Scientist: The site on this target, a Brassicaceae protein containing a peptidase C1A papain C-terminal domain, mixes aromatic rings and methionines with acidic side chains and glycine-rich loops. How does a nanobody cover the greasy parts without stranding the polar ones?

The target sequence: MYIWTGGCWAFSAVAAVEGVTKIARGNLVSLSEQQLLDCDREHNNGCSGGIMSDAFSYIIKNRGIASEQAYPFQMKEGICRYNGRPTASIRGFQTVPSNNERALLEAVSRQPVSVSIDADGPGFMHYSGGVYDEPYCGTSVNHAVTFVGYGTSPEGIKYWLAKNSWGETWGENGYIRIRRDVEWPQGMCGVAQYAFYPVA

The starting nanobody: QVQLQESGGGSVQAGGSLRLSCVASGSDSRIKLMDWYRQAPGKQRELVAGISKSGYTLYGDFVKGRFTISRDNAKNTVYLQMDSLKPEDTAVYYCAAKVVYFGFRIITYWGHGTQVTVSS

Predicted structure:
């Protein structure tokens, strides 16, 4: 699924790779979204859009991805400056079975998962906290986030915990809790439709 | 840069109607969301209504069906039709435009505001 909303695909892919790398190696690694924006150009288009599965394919073919420190984020796409010194790599990736929140739950229970979402409504952009439970959130995905967990609120509402790429002043310190286990197979805001995770 | 100009404010009796307009102009920006906010003296600015470029809408709870937001994408103009006005609606109304800068952060541009006064 092509994501047309700028560089979110790169942030989603990197967050998922950071997550699985920490699980596999035991230490936190900050990895370069800028390398993806600048260098992953065969099937992705920098700040004009991309797909997380193609980002994982790039990392596999490139034999890795540099640290954030070595290849810092520049807030715009540029010329590829990768110097061949990776900090992390992945062996492959998997697609979560579509329209199946239970399969998504199993994947998220093991590691962070890159997820496509419909973020086009004003409720998402105005989100400031709580469990996001918009009655008419669409299912035409157009944005990418990373699911890093799940839970149940004190009020008993099940949710996904997602990392967004719009900075720490949006949402709950850059995160959103999205209602989980809804009555339609696509999930709240289409979150169960197009999800991918890297294999360390 | 996005520049915003509100118009249509004024004084009206309770139960009356007003239509606010906001025209967006400026350099080649991709506005994702246009909002109306309001602020009464001594109170925090609060969302009245928002409309996305594709036409999805959101209203503050206090609106209760009395206001309607709409937009004309060709004119880069957003409207707020305000019906059944109450004295509690008295405030400065602000237009806001939200841009997601290359997908990385939200930048909000604000208009100068237009006064709405509703008398008993």
């Amino acid at each position: 699924m092509y994501i047309w909303t700028g560089g979110c695909w790169a942030f989603s892919a990197v967050a998922a790779v950071e997550g699985v790398t920490k699980i596999a190696r035991g230490n936190l690694v900050s990895l370069s979204e800028q390398q993806l924006l600048d260098c992953d150009r065969e099937h992705n288009n920098g700040c004009s859009g991309g797909i997380m599965s193609d980002a994982f394919s790039y990392i596999i073919k490139n034999r890795g991805i540099a640290s954030e420190q070595a290849y810092p984020f520049q807030m715009k796409e540029g010329i590829c400056r990768y110097n061949g010194r990776p900090t992390a790599s992945i062996r492959g990736f998997q697609t979560v079975p579509s329209n199946n929140e239970r399969a998504l739950l199993e994947a998220v229970s093991r590691q962070p998962v890159s997820v496509s979402i419909d973020a086009d409504g004003p409720g998402f952009m105005h989100y400031s906290g709580g469990v996001y439970d918009e009655p008419y959130c669409g299912t035409s995905v157009n944005h990418a986030v990373t699911f890093v967990g799940y839970g149940t609120s004190p009020e008993g509402i099940k949710y996904w915990l997602a990392k967004n790429s719009w900075g720490e002043t949006w949402g709950e310190n850059g995160y959103i809790r999205i209602r989980r286990d809804v009555e339609w197979p696509q999930g709240m805001c289409g979150v169960a439709q197009y999800a991918f995770y890297p294999v360390a | 840069q996005v520049q915003l100009q509100e118009s249509g404010g004024g004084s009206v009796q309770a139960g009356g109607s007003l239509r606010l307009s906001c025209v967006a102009s400026g350099s080649d920006s991709r506005i994702k969301l246009m909002d109306w906010y309001r602020q009464a003296p001594g109170k925090q600015r609060e969302l009245v209504a928002g409309i996305s470029k594709s036409g999805y809408t959101l209203y503050g709870d206090f609106v209760k069906g009395r206001f309607t937001i709409s937009r004309d994408n060709a004119k880069n103009t957003v409207y707020l039709q305000m019906d059944s006005l109450k004295p509690e609606d008295t405030a400065v109304y602000y237009c806001a435009a939200k841009v997601v800068y290359f997908g990385f952060r939200i930048i909000t541009y604000w208009g100068h505001g237009t006064q709405v006064t509703v008398s008993s």

Colleague: We can follow that through the mutations. Every structure and binding outcome here is predicted from a modelled interface, not measured. Numbering is sequential along each chain rather than by an antibody scheme.

Scientist: The first step combines S52Y, L58I, F102W and F104D. Worth it?

Colleague: Probably not; binding is predicted to fall sharply. The binder's Phe104 starts among the target's Phe11, Leu37, Phe73 and Met75, a patch that may suit aspartate poorly. But the mutant has no reliable placement, so no single mutation can be blamed.

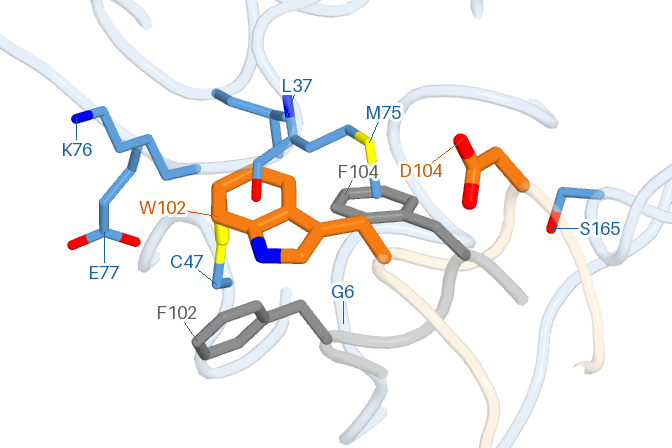
F104D and F102W near the target's Leu37, Cys47 and Met75, with old side chains gray, new ones orange and target residues blue. Only one of the repeated predictions is pictured each time, with dashes for its possible hydrogen bonds; the text counts only contacts that most of the models share.

Scientist: What does G103N with F104D do to binding?

Colleague: It is predicted to weaken it. In the binder's CDR3, Asn103 reaches the target's Phe73, while Asp104 leaves the hydrophobic patch to hydrogen-bond with the target's Ser165 and Cys8 backbone. Those bonds may not repay the loss of the ring.

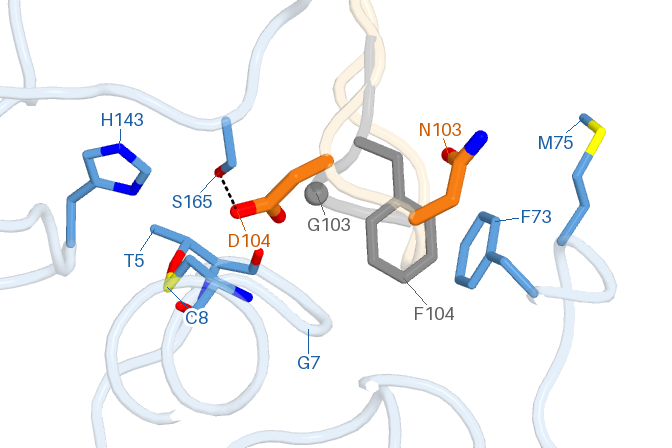
F104D and G103N near the target's Cys8, Phe73 and Ser165.

Scientist: I only have budget for improvements. Does I106S qualify?

Colleague: It doesn't; predicted binding drops steeply. The binder's Ile106, in CDR3, nestles against the target's Met125, Trp166 and Trp170. Serine yields no trustworthy complex, and is probably too small and polar to cover them.

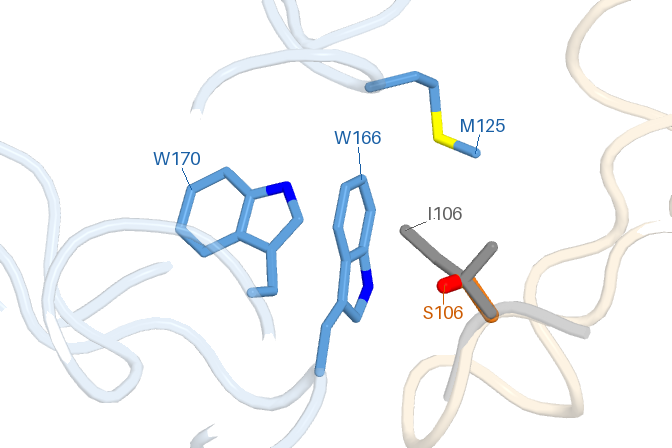
I106S beside the target's Met125, Trp166 and Trp170.

Scientist: What is the expected outcome of S54H?

Colleague: Binding is expected to stay about the same. Histidine in CDR2 keeps serine's hydrogen bond to the target's Asp120, so either donor seems to serve. The starting design remains the best so far.

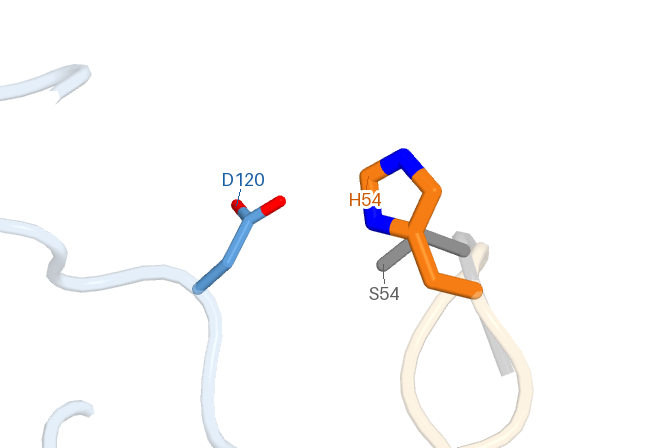
S54H beside the target's Asp120.

Scientist: What happens when the binder carries S54D, K98P, G103K and R105K?

Colleague: Predicted binding deteriorates badly, with no dependable structure to inspect. The binder's Ser54 bonds to the target's Asp120, which an aspartate might repel. Its Lys98 lies against the target's Met125, and proline there could distort CDR3. The effects can't be separated.

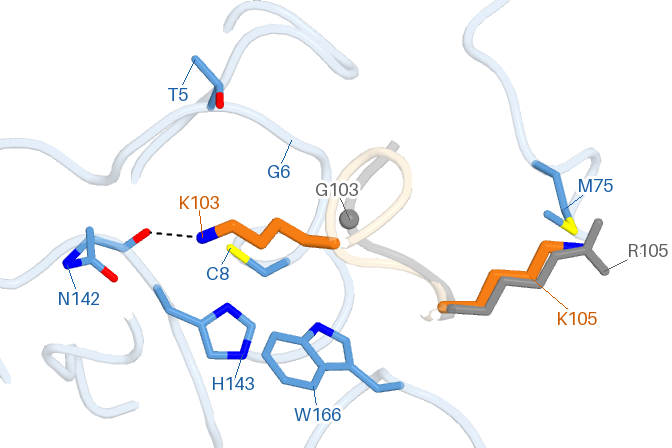
G103K and R105K near the target's Gly6, Met75 and Trp166.

Scientist: With Y101R and F102L, would binding suffer?

Colleague: No, it is predicted to hold steady. In CDR3, Arg101 largely gives up tyrosine's contact with the target's Met75. The binder's Leu102 keeps the backbone hydrogen bond to the target's Gly7, stays against Cys47 and adds Lys76. Neither ring seems essential, but the pair isn't carried forward.

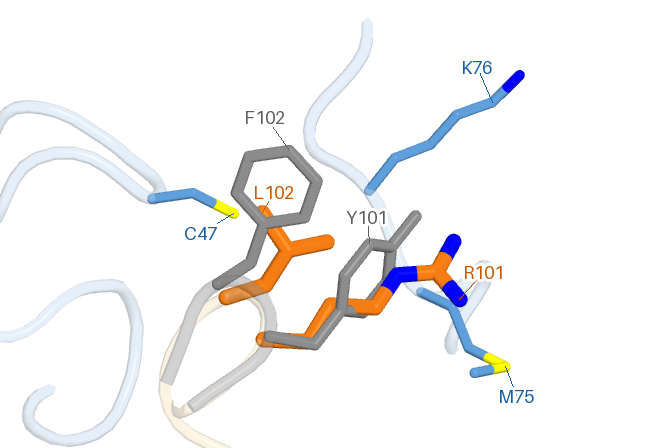
F102L and Y101R near the target's Cys47, Met75 and Lys76.

Scientist: I'm thinking about V100F with Y101I. Worth it?

Colleague: Probably not; a large loss is predicted. The binder's Val100 and Tyr101 touch the target's Trp166 and Met75, respectively. Phenylalanine may be too bulky for valine's space, though the pair gives no credible complex to confirm that.

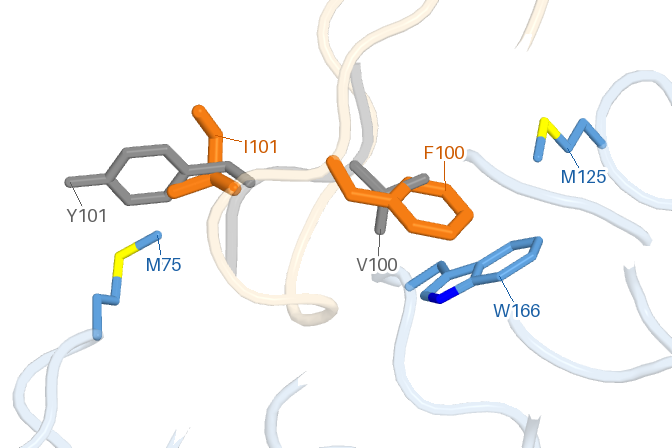
V100F and Y101I near the target's Met75, Met125 and Trp166.

Scientist: What does D35Y do?

Colleague: It greatly weakens predicted binding. The binder's Asp35, in CDR1, hydrogen-bonds to the target's His126. The mutant can't be placed with confidence; tyrosine plausibly breaks that bond and crowds the target's helix.

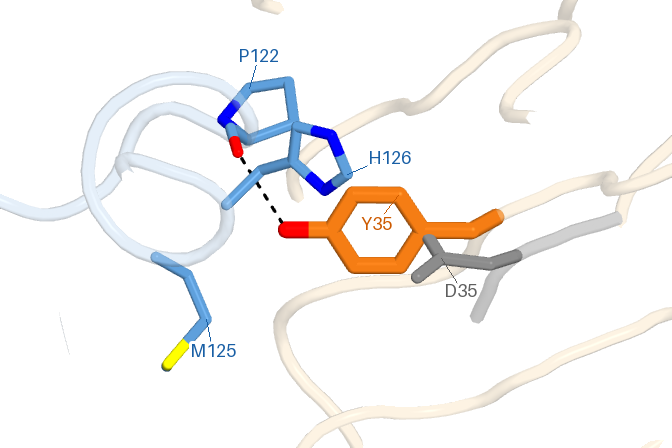
D35Y near the target's Pro122, Met125 and His126.

Scientist: Does Y56R earn a place in my budget?

Colleague: It does; predicted binding rises greatly. Tyrosine in CDR2 simply rests against the target's Asp120 and Gly121. Arginine keeps those contacts, forms salt bridges with the target's Asp118 and Asp120, and hydrogen-bonds to its Cys137 backbone. Matching that acidic loop with a positive charge likely explains the gain. This becomes the best design so far, and later steps build on it.

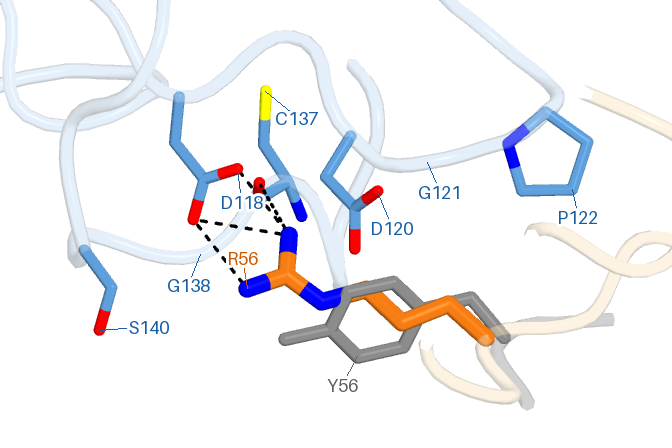
Y56R near the target's Asp118, Asp120 and Cys137.

Scientist: What should I expect from D35I, G50S, L58Y and R105I?

Colleague: Much weaker predicted binding. The binder's Ile35 touches the target's His126 but can't hydrogen-bond to it. Its Ser50 takes over that bond, Tyr58 spreads along the same helix, and Ile105 still meets the target's Met75. Losing the aspartate may matter, but the contacts don't single out a cause.

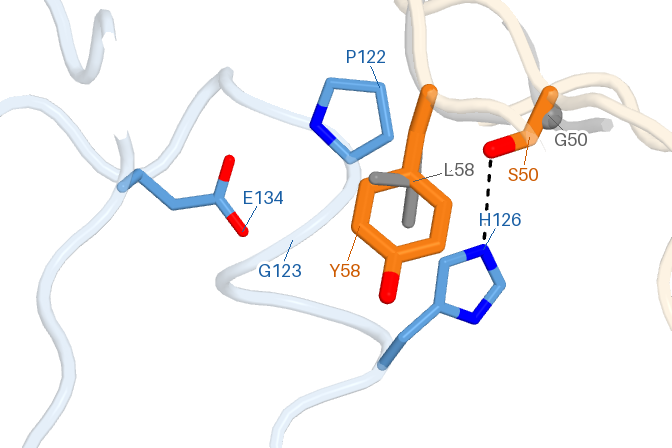
L58Y and G50S near the target's Pro122, Gly123 and His126.

Scientist: What happens with K98L?

Colleague: Binding is predicted to deteriorate. Leucine in CDR3 meets the target's Met125 as lysine does, and the binder's Val100 now joins it. These contacts don't explain the loss.

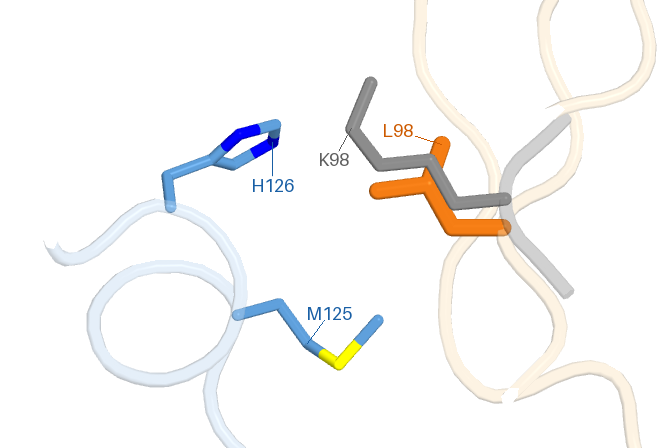
K98L beside the target's Met125 and His126.

Scientist: Would binding suffer from S52A and K98R?

Colleague: Yes, severely, the prediction says. In CDR2, Ala52 mostly loses serine's contact with the target's Asp120, while the binder's Arg98 touches the target's His126 as well as Met125. Either the missing hydroxyl or the bulkier cation could be responsible.

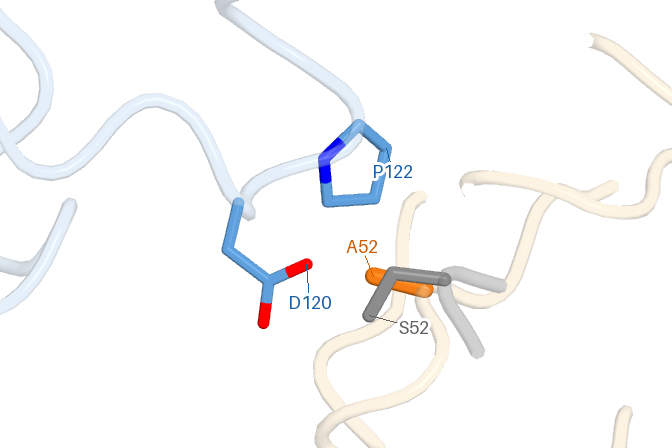
S52A near the target's Asp120 and Pro122.

Scientist: Is G103R worth making?

Colleague: Probably not; binding is predicted to fall. The binder's Gly103 only grazes the target, whereas arginine reaches the target's Phe11 and Phe73. However, the binder's Phe104 loses the target's Gly7 and Cys47, suggesting that the long side chain displaces its neighbour.

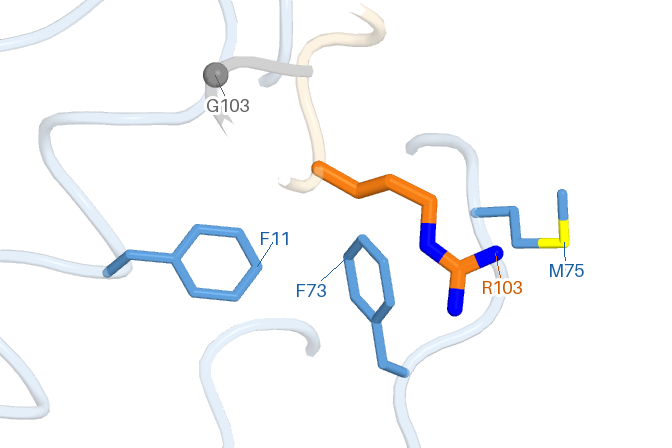
G103R near the target's Phe11, Phe73 and Met75, with the old binder laid onto the new pose.

Scientist: What do L33V and F104R do together?

Colleague: They strengthen predicted binding. In CDR1, Val33 keeps the target's Pro122 and Met125 but releases His126. In CDR3, Arg104 retains the target's Phe11, Phe73 and Met75 while giving up Gly7, Leu37 and Cys47. The binder's Gly103 backbone gains a hydrogen bond to the target's Ser165, and Arg56 switches its bond from the target's Cys137 backbone to that of Asp120. Arginine can interact favorably with aromatic rings, which may help, but neither mutation is isolated. Both enter the best design so far.

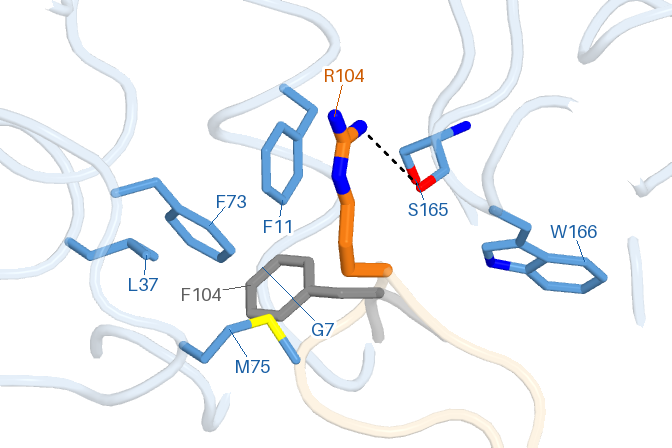
F104R near the target's Phe11, Phe73 and Met75.

Scientist: Does G103P qualify as an improvement?

Colleague: It doesn't; predicted binding goes down. Proline touches the target's Gly6, Gly7 and Phe11, and trades glycine's hydrogen bond to the target's Ser165 for one to the Trp166 backbone. The binder's Arg104 gains a backbone bond to that serine but leaves the target's Met75. Proline's rigidity may strain the loop.

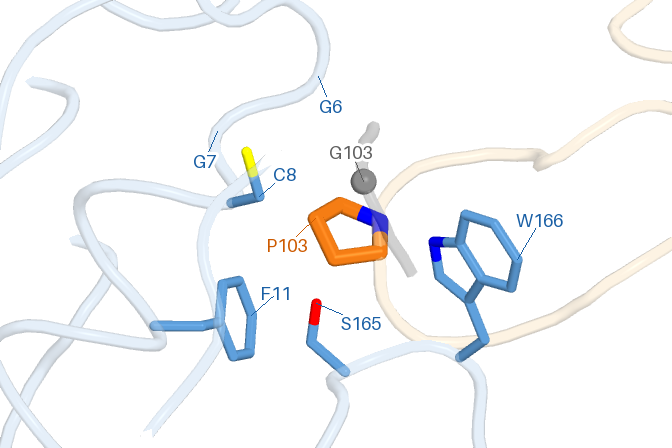
G103P near the target's Gly7, Phe11, Ser165 and Trp166.

Scientist: What is the expected outcome of I106H?

Colleague: Greatly diminished binding is expected. Histidine meets the same target residues as isoleucine, Met125, Trp166 and Trp170, so the partners alone don't explain it. As with serine, polarity probably suits this greasy surface poorly.

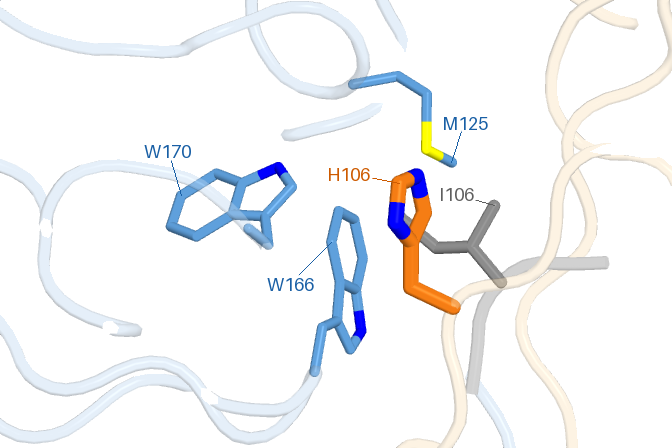
I106H beside the target's Met125, Trp166 and Trp170.

Scientist: What happens when the binder carries K32R, T57D, K98L and G103D?

Colleague: Binding is predicted to improve, and all four are kept. The binder's Asp103 preserves the backbone bond to the target's Ser165, settles against its Gly6, Gly7 and Phe11, and hydrogen-bonds to the Gly7 backbone. The binder's Arg104 gains a backbone bond to the target's Gly167 but lets go of Met75. Arg32 in CDR1 and Leu98 in CDR3 still meet the target's Met125, while Asp57 in CDR2, like threonine, only brushes its Pro122. G103D is a tempting explanation, but it isn't tested alone. K98L by itself is unfavorable in an earlier background, so it may be a passenger or depend on context.

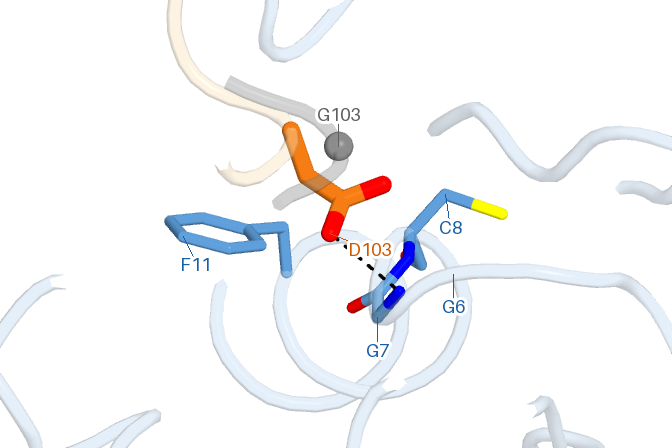
G103D near the target's Gly6, Gly7, Cys8 and Phe11.

Scientist: Which design is best overall?

Colleague: That one, with K32R, L33V, Y56R, T57D, K98L, G103D and F104R. Its interface is confidently modelled, and it is predicted to bind far better than the start.

Its sequence: QVQLQESGGGSVQAGGSLRLSCVASGSDSRIRVMDWYRQAPGKQRELVAGISKSGRDLYGDFVKGRFTISRDNAKNTVYLQMDSLKPEDTAVYYCAALVVYFDRRIITYWGHGTQVTVSS

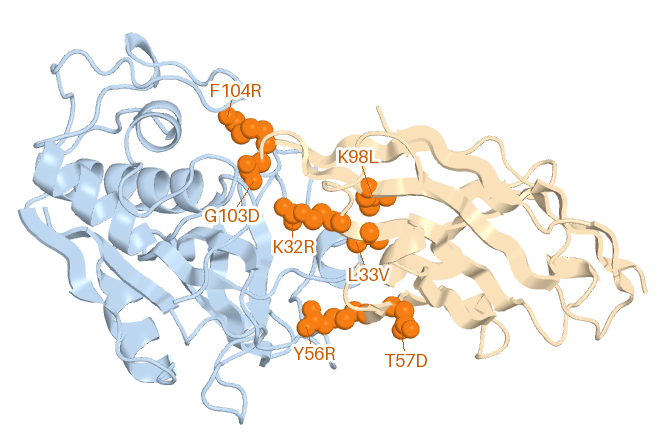
The final complex, with the target pale blue, the binder pale orange and side chains that differ from the start as orange spheres.

Scientist: So what does this target want from a binder?

Colleague: Most clearly, the predictions favor arginine at binder position 56, facing the target's Asp118 and Asp120, with hydrogen-bond donors nearby at 52 and 54. They favor aspartate at 35 for the target's His126, and hydrophobic isoleucine at 106 for its Met125, Trp166 and Trp170, alongside a compact valine at 100.

At the CDR3 tip, they favor phenylalanine or arginine at 104 against the target's Phe11 and Phe73, and glycine or aspartate at 103, though the evidence for both replacements comes from combinations. They argue against serine or histidine at 106, tyrosine at 35, arginine or proline at 103 and, less directly, aspartate at 104. Extra contacts alone don't assure better predicted binding; the side chain's chemistry has to suit the surface it meets.